How does a small helical protein grip a surface that is part grease, part charge and part bare backbone? This site on a HicB family protein from Actinomycetota poses all three problems. Its strands offer nonpolar side chains and backbone groups able to hydrogen bond, while a neighbouring helix mixes methionines with acids.

The target sequence: MKTYQASVERDGKFWLIHIPGIGVTQARHLRELDEMARDLVVAMTGETPDSFSLEVTTRLPEEVQEHLRKAAQLRAESSRTQSEAAAEIRIAARQLVDAGLPLRDVGKLLGVSYQRAHQLAS

The starting binder, 63 residues forming two helices: DEEEEEEEFYREMREEYRQFAKYLKRLLEENGGSEEAREIMEKAQLAFLKYWNKEYEDFLENQ

A model of the two together, with the target as the first chain:
């Protein structure tokens, strides 16, 4: 089963669709991309609409792409930082239990429930 | 009903482009499918899309 690559970018009031080796077409809305790209491939090759796959990549302005890349980076750092904080809290909980503190006091000191303090120290 | 008229306009232009694309396919086959012929074909497709965009702009202005 053949897979066609389609790249998409904004061009005026339409999305321009370029399929290397096949040609170009356009769509009014992103939801129409697959349908319009299939129209072009069928017209240019004679293949049936369900006999091939499409891989669609939408091109955004470089400034927008940079903002999206930065947002993804910040999300990854937030996830990593949250994991590190959880690890530190687990260490703190264990040290307090090892020091002989009752779990209710460990929970109060860490701002968590008794059951959660038990889980963290386990 | 402006939404219905816009949909009819879009359907008509889409069908026109399908027929144009089939015509270009035939021309490409008749000219041996060379890389030069493919480049000319892509330029023709882009020109049709410019025509489509112009027709759409004119349609909106005449609403």
């Amino acid at each position: 089963m053949k897979t066609y690559q389609a790249s998409v970018e904004r061009d005026g009031k339409f999305w321009l669709i370029h399929i290397p080796g096949i040609g170009v077409t356009q769509a009014r809305h992103l939801r129409e991309l697959d349908e319009m790209a299939r129209d072009l491939v069928v017209a240019m090759t004679g293949e049936t609409p369900d006999s091939f796959s499409l891989e669609v990549t939408t091109r955004l302005p470089e400034e927008v792409q940079e903002h999206l890349r930065k947002a993804a980076q910040l999300r990854a750092e937030s996830s990593r930082t949250q994991s590190e904080a959880a690890a530190e809290i687990r260490i703190a909980a264990r040290q307090l239990v090892d020091a002989g503190l009752p779990l209710r006091d460990v929970g109060k000191l860490l701002g968590v429930s008794y059951q959660r303090a038990h889980q963290l120290a386990s | 009903d402006e939404e219905e008229e816009e949909e009819e306009f879009y359907r008509e232009m889409r069908e026109e482009y399908r027929q144009f694309a089939k015509y270009l396919k035939r021309l490409l086959e008749e000219n041996g499918g060379s890389e030069e012929a493919r480049e000319i074909m892509e330029k023709a497709q882009l020109a049709f899309l410019k025509y489509w965009n112009k027709e759409y702009e004119d349609f909106l202005e005449n609403q």

All structures and outcomes here are model predictions, and none has been checked by experiment. Each round mutates the binder and is compared with the parent sequence, the leading design at that point.

## Round 1: Ala21, Lys22 and Lys25

On the binder's first helix, Ala21 grazes the target's Ala43 and Met44, Lys22 rests on Ala43, and Lys25 lies against Met44 and Thr45. What comes of Ala21→Ser, Lys22→Arg and Lys25→Arg together?

The predicted effect is positive, and all three enter the parent sequence. The old contacts persist, and Arg25 adds a hydrogen bond to the backbone of the target's Thr45. Arginine's long reach and multiple donors may suit this helix end, though no mutation can be credited individually.

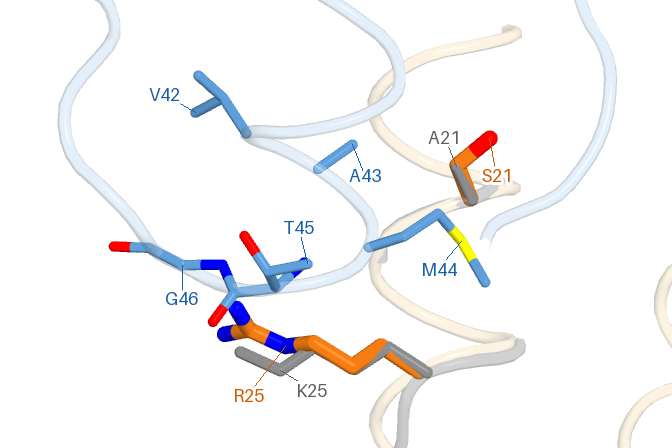
Lys25→Arg and Ala21→Ser near the target's Ala43, Met44 and Thr45, with old side chains gray, new ones orange and target residues blue. Each close-up shows one of several predicted models, with close polar atoms joined by dashes; the text follows the consensus of the predictions, so the two can differ.

## Round 2: Asn53

Asn53, on the second helix, leans on the target's Phe14. Does Asn53→Gln, one methylene longer, make a difference?

It does: the predicted effect is positive, and Gln53 joins the parent sequence. It keeps the Phe14 contact and hydrogen bonds to the target's Asp11 and Gln26, while the binder's Lys50 gains a salt bridge to Asp11. The extra length probably brings the amide within reach of both partners.

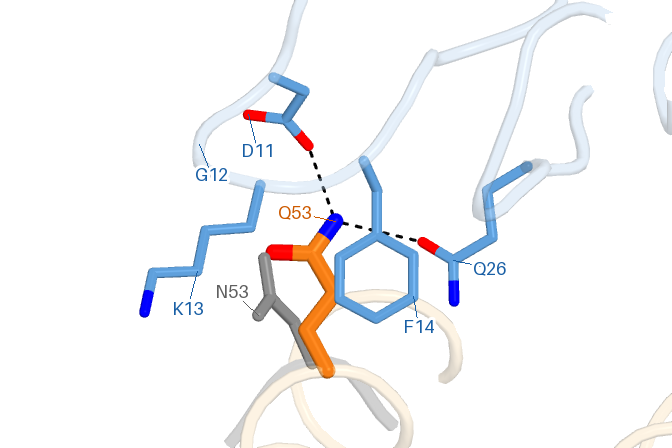
Asn53→Gln beside the target's Asp11, Phe14 and Gln26.

## Round 3: Lys50

Lys50 now pairs with the target's Asp11. What happens with Lys50→Arg?

The predicted effect is neutral, so lysine stays. Arginine forms the same salt bridge, apparently offering nothing extra.

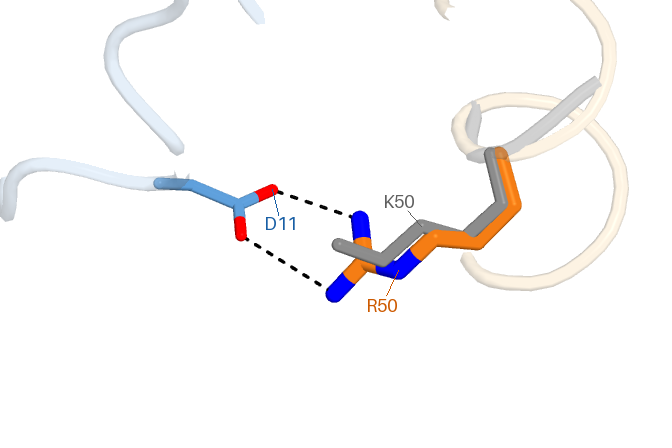
Lys50→Arg with the target's Asp11.

## Round 4: Glu42

Glu42, on the second helix, sits against the target's Val24. How does Glu42→Gln, which removes the charge, fare?

The prediction hardly moves, and the mutation is dropped. Glutamine still meets Val24, suggesting that this contact depends on shape more than charge. The binder's Lys50 loses its bridge with no evident cost.

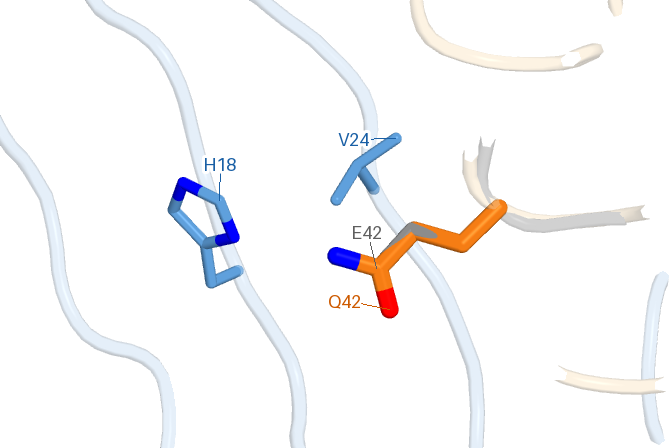
Glu42→Gln near the target's His18 and Val24.

## Round 5: Glu57

Glu57, late in the second helix, only brushes the target's Lys13 and Phe14. Does reversing its charge with Glu57→Lys matter?

The predicted effect is negligible, and the parent sequence stands. Lys57 finds no lasting partner, and the Lys50 bridge again lapses. This position seems too peripheral to count for much.

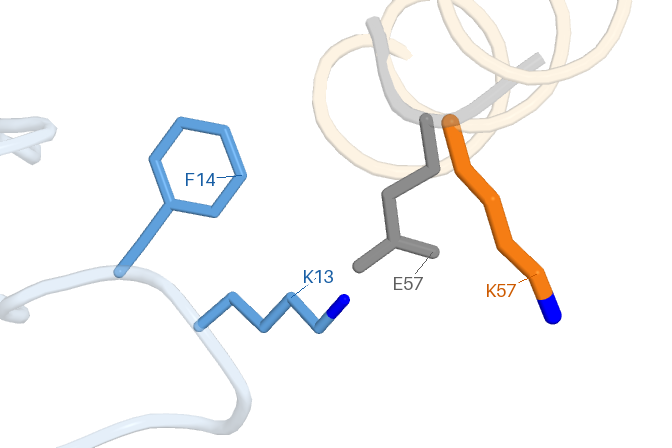
Glu57→Lys near the target's Lys13 and Phe14.

## Round 6: Leu49

Leu49, midway along the second helix, covers the target's strand at Val24, Thr25 and Gln26. What does the larger side chain of Leu49→Tyr do?

The predicted effect is strongly negative, so leucine remains. Tyrosine leaves Val24 and Thr25, lying against the target's Asp11, Phe14, Leu16 and Gln26 and hydrogen bonding to Asp11. The binder's Met13 and Tyr17 gain contacts, but its Tyr10, Arg14 and Glu42 lose some. The ring probably fits poorly and shifts the whole binder.

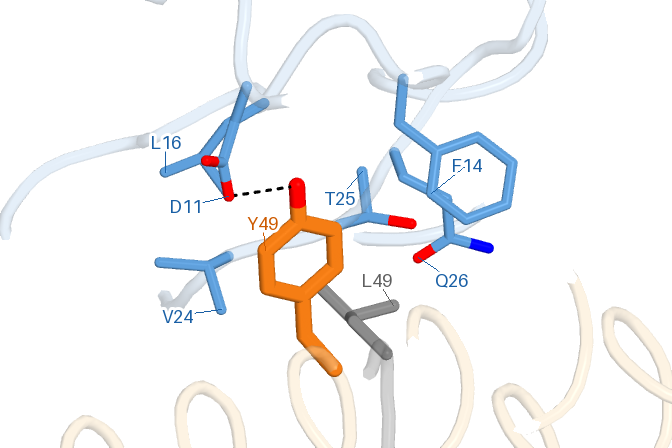
Leu49→Tyr among the target's Asp11, Phe14, Leu16, Val24, Thr25 and Gln26.

## Round 7: Asp1, Tyr10 and Arg38

Asp1 is free of the target. Tyr10, on the first helix, lies against the target's Arg28 and Glu32, hydrogen bonding to the latter, and Arg38, on the second, bonds to the backbone of its Gly21. What follows from Asp1→Ser, Tyr10→Leu and Arg38→Gln?

Together they have a negative predicted effect and are discarded. None of the new residues holds onto the target, and the binder's Glu7 and Lys50 lose their salt bridges. Leucine may be a poor match for charged neighbours, but the three mutations cannot be separated here.

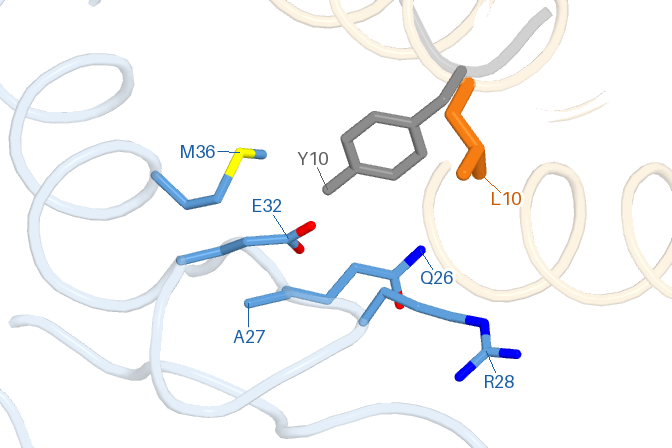
Tyr10→Leu near the target's Arg28, Glu32 and Met36.

## Round 8: Tyr17

From the first helix, Tyr17 hydrogen bonds to the backbone of the target's Val24 and rests on Thr25. Tyr17→Ser keeps a hydroxyl and removes the ring; with what result?

The predicted effect is negative, and tyrosine is retained. Serine only skims Thr25 and misses the backbone bond, while other contacts reshuffle. The ring likely both fills space and delivers the hydroxyl to the strand.

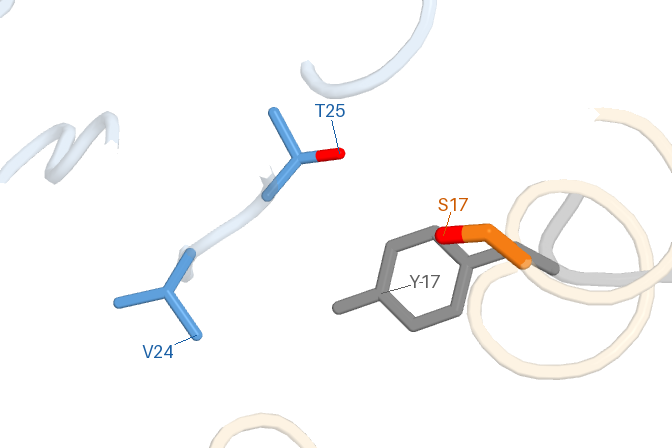
Tyr17→Ser beside the target's Val24 and Thr25.

## Round 9: Arg38, Lys50 and Glu57

Arg38 bonds to the target's Gly21 backbone, Lys50 pairs with its Asp11, and Glu57 is just within reach of its Lys13 and Phe14. How do Arg38→Gln, Lys50→Arg and Glu57→Asp combine?

Their predicted effect is neutral, and none is kept. Gln38 lets go, Arg50 maintains the bridge, and Asp57 forms another with Lys13. Either the Gly21 bond is dispensable or the new bridge offsets its loss.

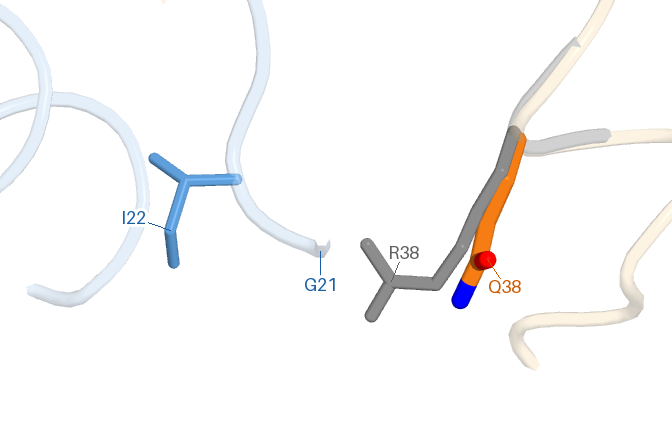
Arg38→Gln near the target's Gly21 and Ile22.

## Round 10: Arg38, Gln45 and Lys50

Between Arg38, bonded to the target's Gly21, and Lys50, paired with its Asp11, the binder's Gln45 touches the target's Val24 and hydrogen bonds to its backbone. What about Arg38→Met, Gln45→Asn and Lys50→Glu?

Here the predicted effect is large and negative, leaving the parent sequence unchanged. Met38 rests on Gly21 without bonding, Asn45 loses the backbone bond, and Glu50 has no partner. The binder's Glu42 also slips off Val24. Asparagine may be too short, and glutamate may be repelled by Asp11; either or both could contribute.

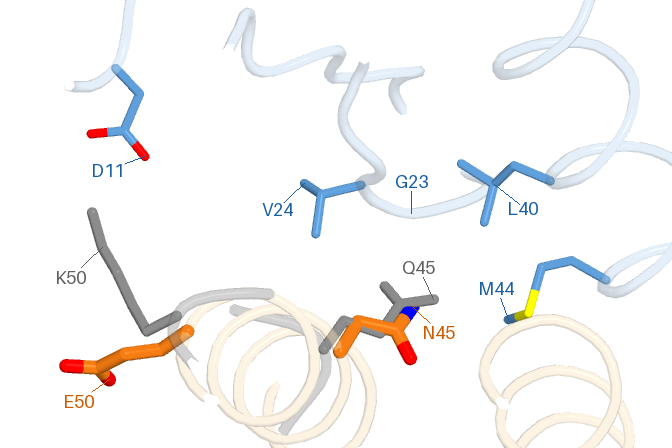
Gln45→Asn and Lys50→Glu with the target's Asp11, Gly23, Val24, Leu40 and Met44.

## Round 11: Arg14, Lys50 and Tyr56

Arg14, on the first helix, lies along the target's Glu35 and Met36 and forms salt bridges with Glu35 and Asp39. Lys50 pairs with the target's Asp11, and Tyr56 touches its Phe14 and Arg28, hydrogen bonding to the latter. Where do the conservative swaps Arg14→Lys, Lys50→Arg and Tyr56→Phe lead?

They lead to a negative predicted effect and are set aside. Lys14 keeps Glu35 and Met36 but loses Asp39, Arg50 keeps its bridge, and Phe56 stays in place without the hydrogen bond. Since Lys50→Arg alone is neutral, suspicion falls on the other two. Lysine's compact tip plausibly cannot span both acids.

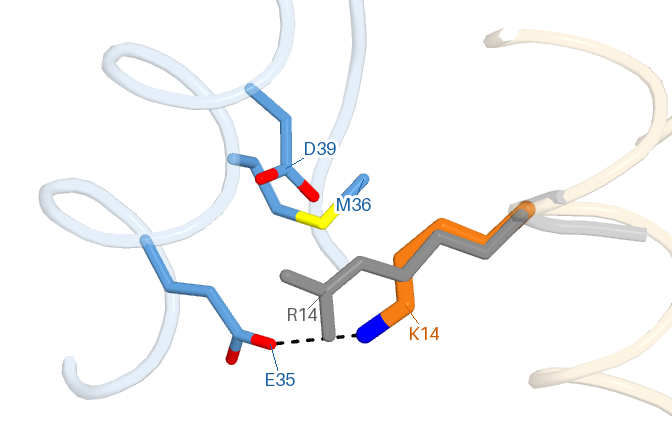
Arg14→Lys facing the target's Glu35, Met36 and Asp39.

## Round 12: Tyr10

Tyr10 touches both the target's Arg28 and its Glu32. How does an acid fare between those opposite charges, with Tyr10→Glu?

The predicted effect is roughly nil, and tyrosine stays. Glu10 forms a salt bridge with Arg28 but sits near the like-charged Glu32, and the binder's Glu7 and Lys50 lose their bridges. Gains and losses may cancel; the ring itself appears replaceable.

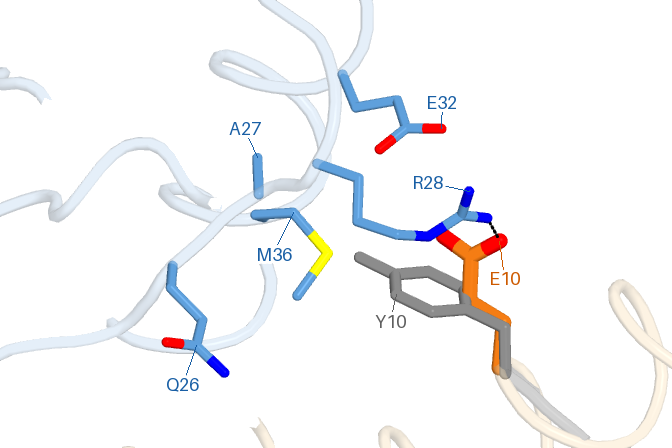
Tyr10→Glu near the target's Arg28 and Glu32.

## Round 13: Gln53

Gln53 bonds to the target's Asp11 and Gln26 and leans on Phe14. What does a positive charge do here, through Gln53→Arg?

No clear effect is predicted, so glutamine remains. Arginine keeps all those partners, engaging Asp11 through a salt bridge and a backbone hydrogen bond. But the binder's Lys50 loses Asp11, so one bridge may simply replace another.

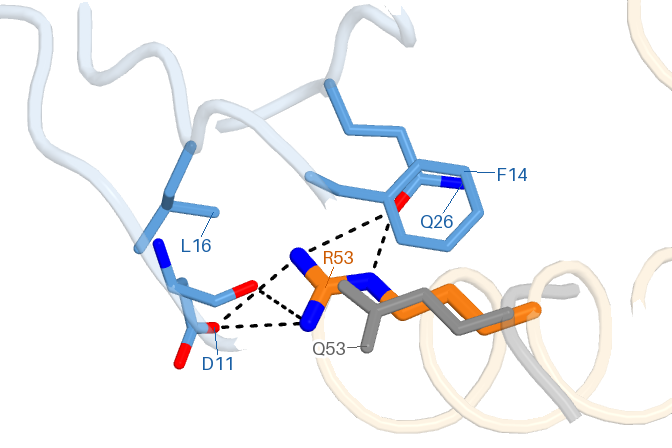
Gln53→Arg with the target's Asp11, Phe14, Leu16 and Gln26.

## Round 14: Lys50

Lys50→Gln takes the charge from the residue paired with the target's Asp11. Does the design notice?

Hardly: the predicted effect is neutral, and the mutation is not adopted. Gln50 makes no lasting contact, so the bridge seems to contribute little, as is common for ion pairs exposed to water.

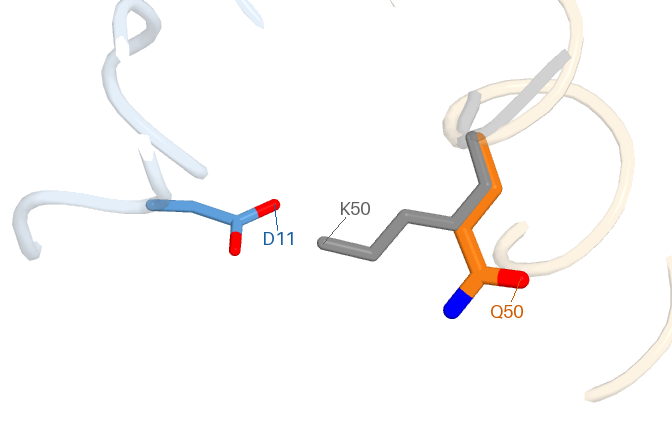
Lys50→Gln near the target's Asp11.

## Round 15: Met41, Tyr56 and Glu61

On the second helix, Met41 and Glu61 have no stable partners in the parent sequence, while Tyr56 contacts the target's Phe14 and bonds to its Arg28. What results from Met41→Thr, Tyr56→Phe and Glu61→Ala?

The set is neutral in its predicted effect and is left behind. Thr41 grazes the target's Met44, Ala61 stays clear, and Phe56 still touches Phe14 and Arg28. The hydroxyl looks optional, which points toward Arg14→Lys as the trouble in round 11, without proving it.

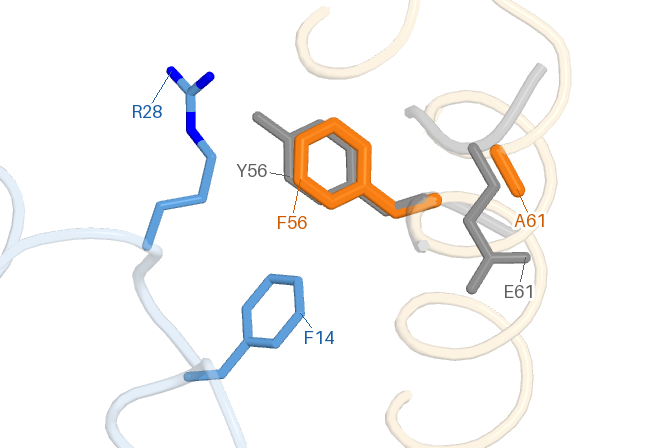
Tyr56→Phe and Glu61→Ala, shown with the target's Phe14 and Arg28.

## Round 16: Leu46

Leu46, on the second helix, nestles against the target's Leu16 and Val24. What changes with the more flexible Leu46→Met?

Little does; the predicted effect is neutral and leucine is kept. Methionine meets the same residues, so either nonpolar chain seems to serve.

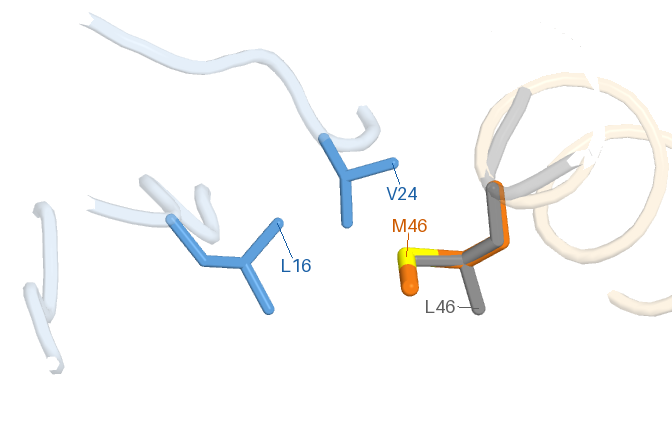
Leu46→Met against the target's Leu16 and Val24.

## Round 17: Gln45

Gln45 bonds to the backbone of the target's Val24, in largely nonpolar surroundings. How does an aromatic ring do there, with Gln45→Phe?

The predicted effect is sharply negative, and glutamine stays. Phenylalanine contacts the target's Gly23, Val24, Leu40 and Met44 but cannot make the hydrogen bond, and the binder's Glu42 and Lys50 lose their contacts. Broader packing apparently cannot repay that loss. Asn45 in round 10 lacks the same bond, which fits this reading.

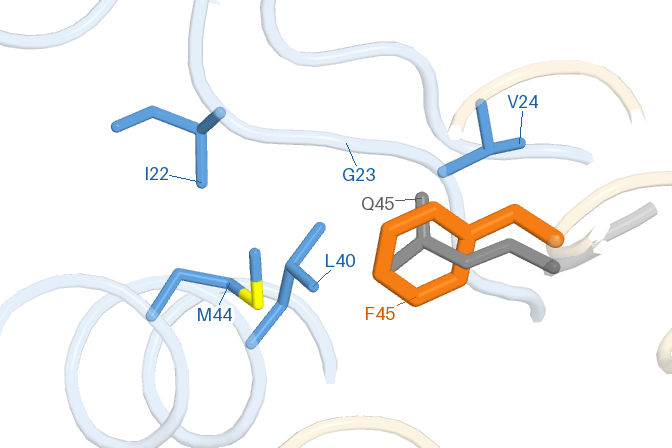
Gln45→Phe among the target's Gly23, Val24, Leu40 and Met44.

## What this target asks of a binder

The best design overall comes from round 2 and carries Ala21→Ser, Lys22→Arg, Lys25→Arg and Asn53→Gln. It outranks the start, and its interface is predicted with confidence.

Its sequence: DEEEEEEEFYREMREEYRQFSRYLRRLLEENGGSEEAREIMEKAQLAFLKYWQKEYEDFLENQ

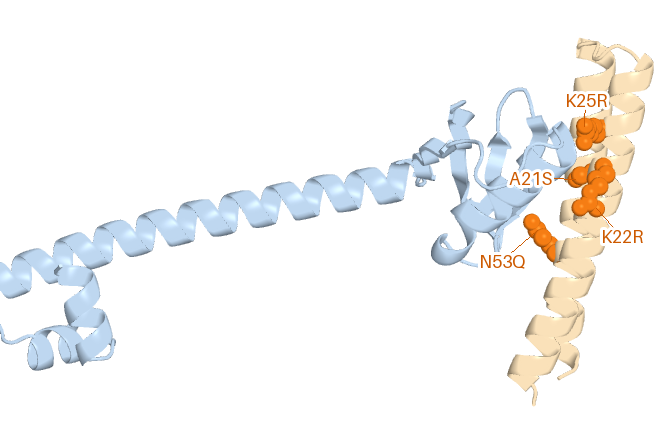
The final complex, with the target pale blue, the binder pale orange and side chains that differ from the start as orange spheres.

The predictions favor a binder that satisfies the backbone of the target's Val24, using Tyr17 and Gln45, both long enough to get there. Beside them they favor moderate nonpolar side chains: leucine at binder position 49, and leucine or methionine at 46. Position 53 suits a long polar residue, glutamine or arginine, that reaches the target's Asp11 and Gln26.

Along the target's helix, the models favor Arg14 spanning Glu35 and Asp39, and the binder's Ser21, Arg22 and Arg25 near the helix end, though this evidence comes from grouped mutations. Binder positions 42, 50 and 57 are more forgiving, and position 10 accepts tyrosine or glutamate.

The predictions argue against aromatic rings at binder positions 45 and 49 and against shrinking Tyr17. Less certainly, they disfavor shortening Gln45, leucine at 10 and an acid at 50. Extra contacts are not expected to help when they displace the ones that hold the binder to the strand.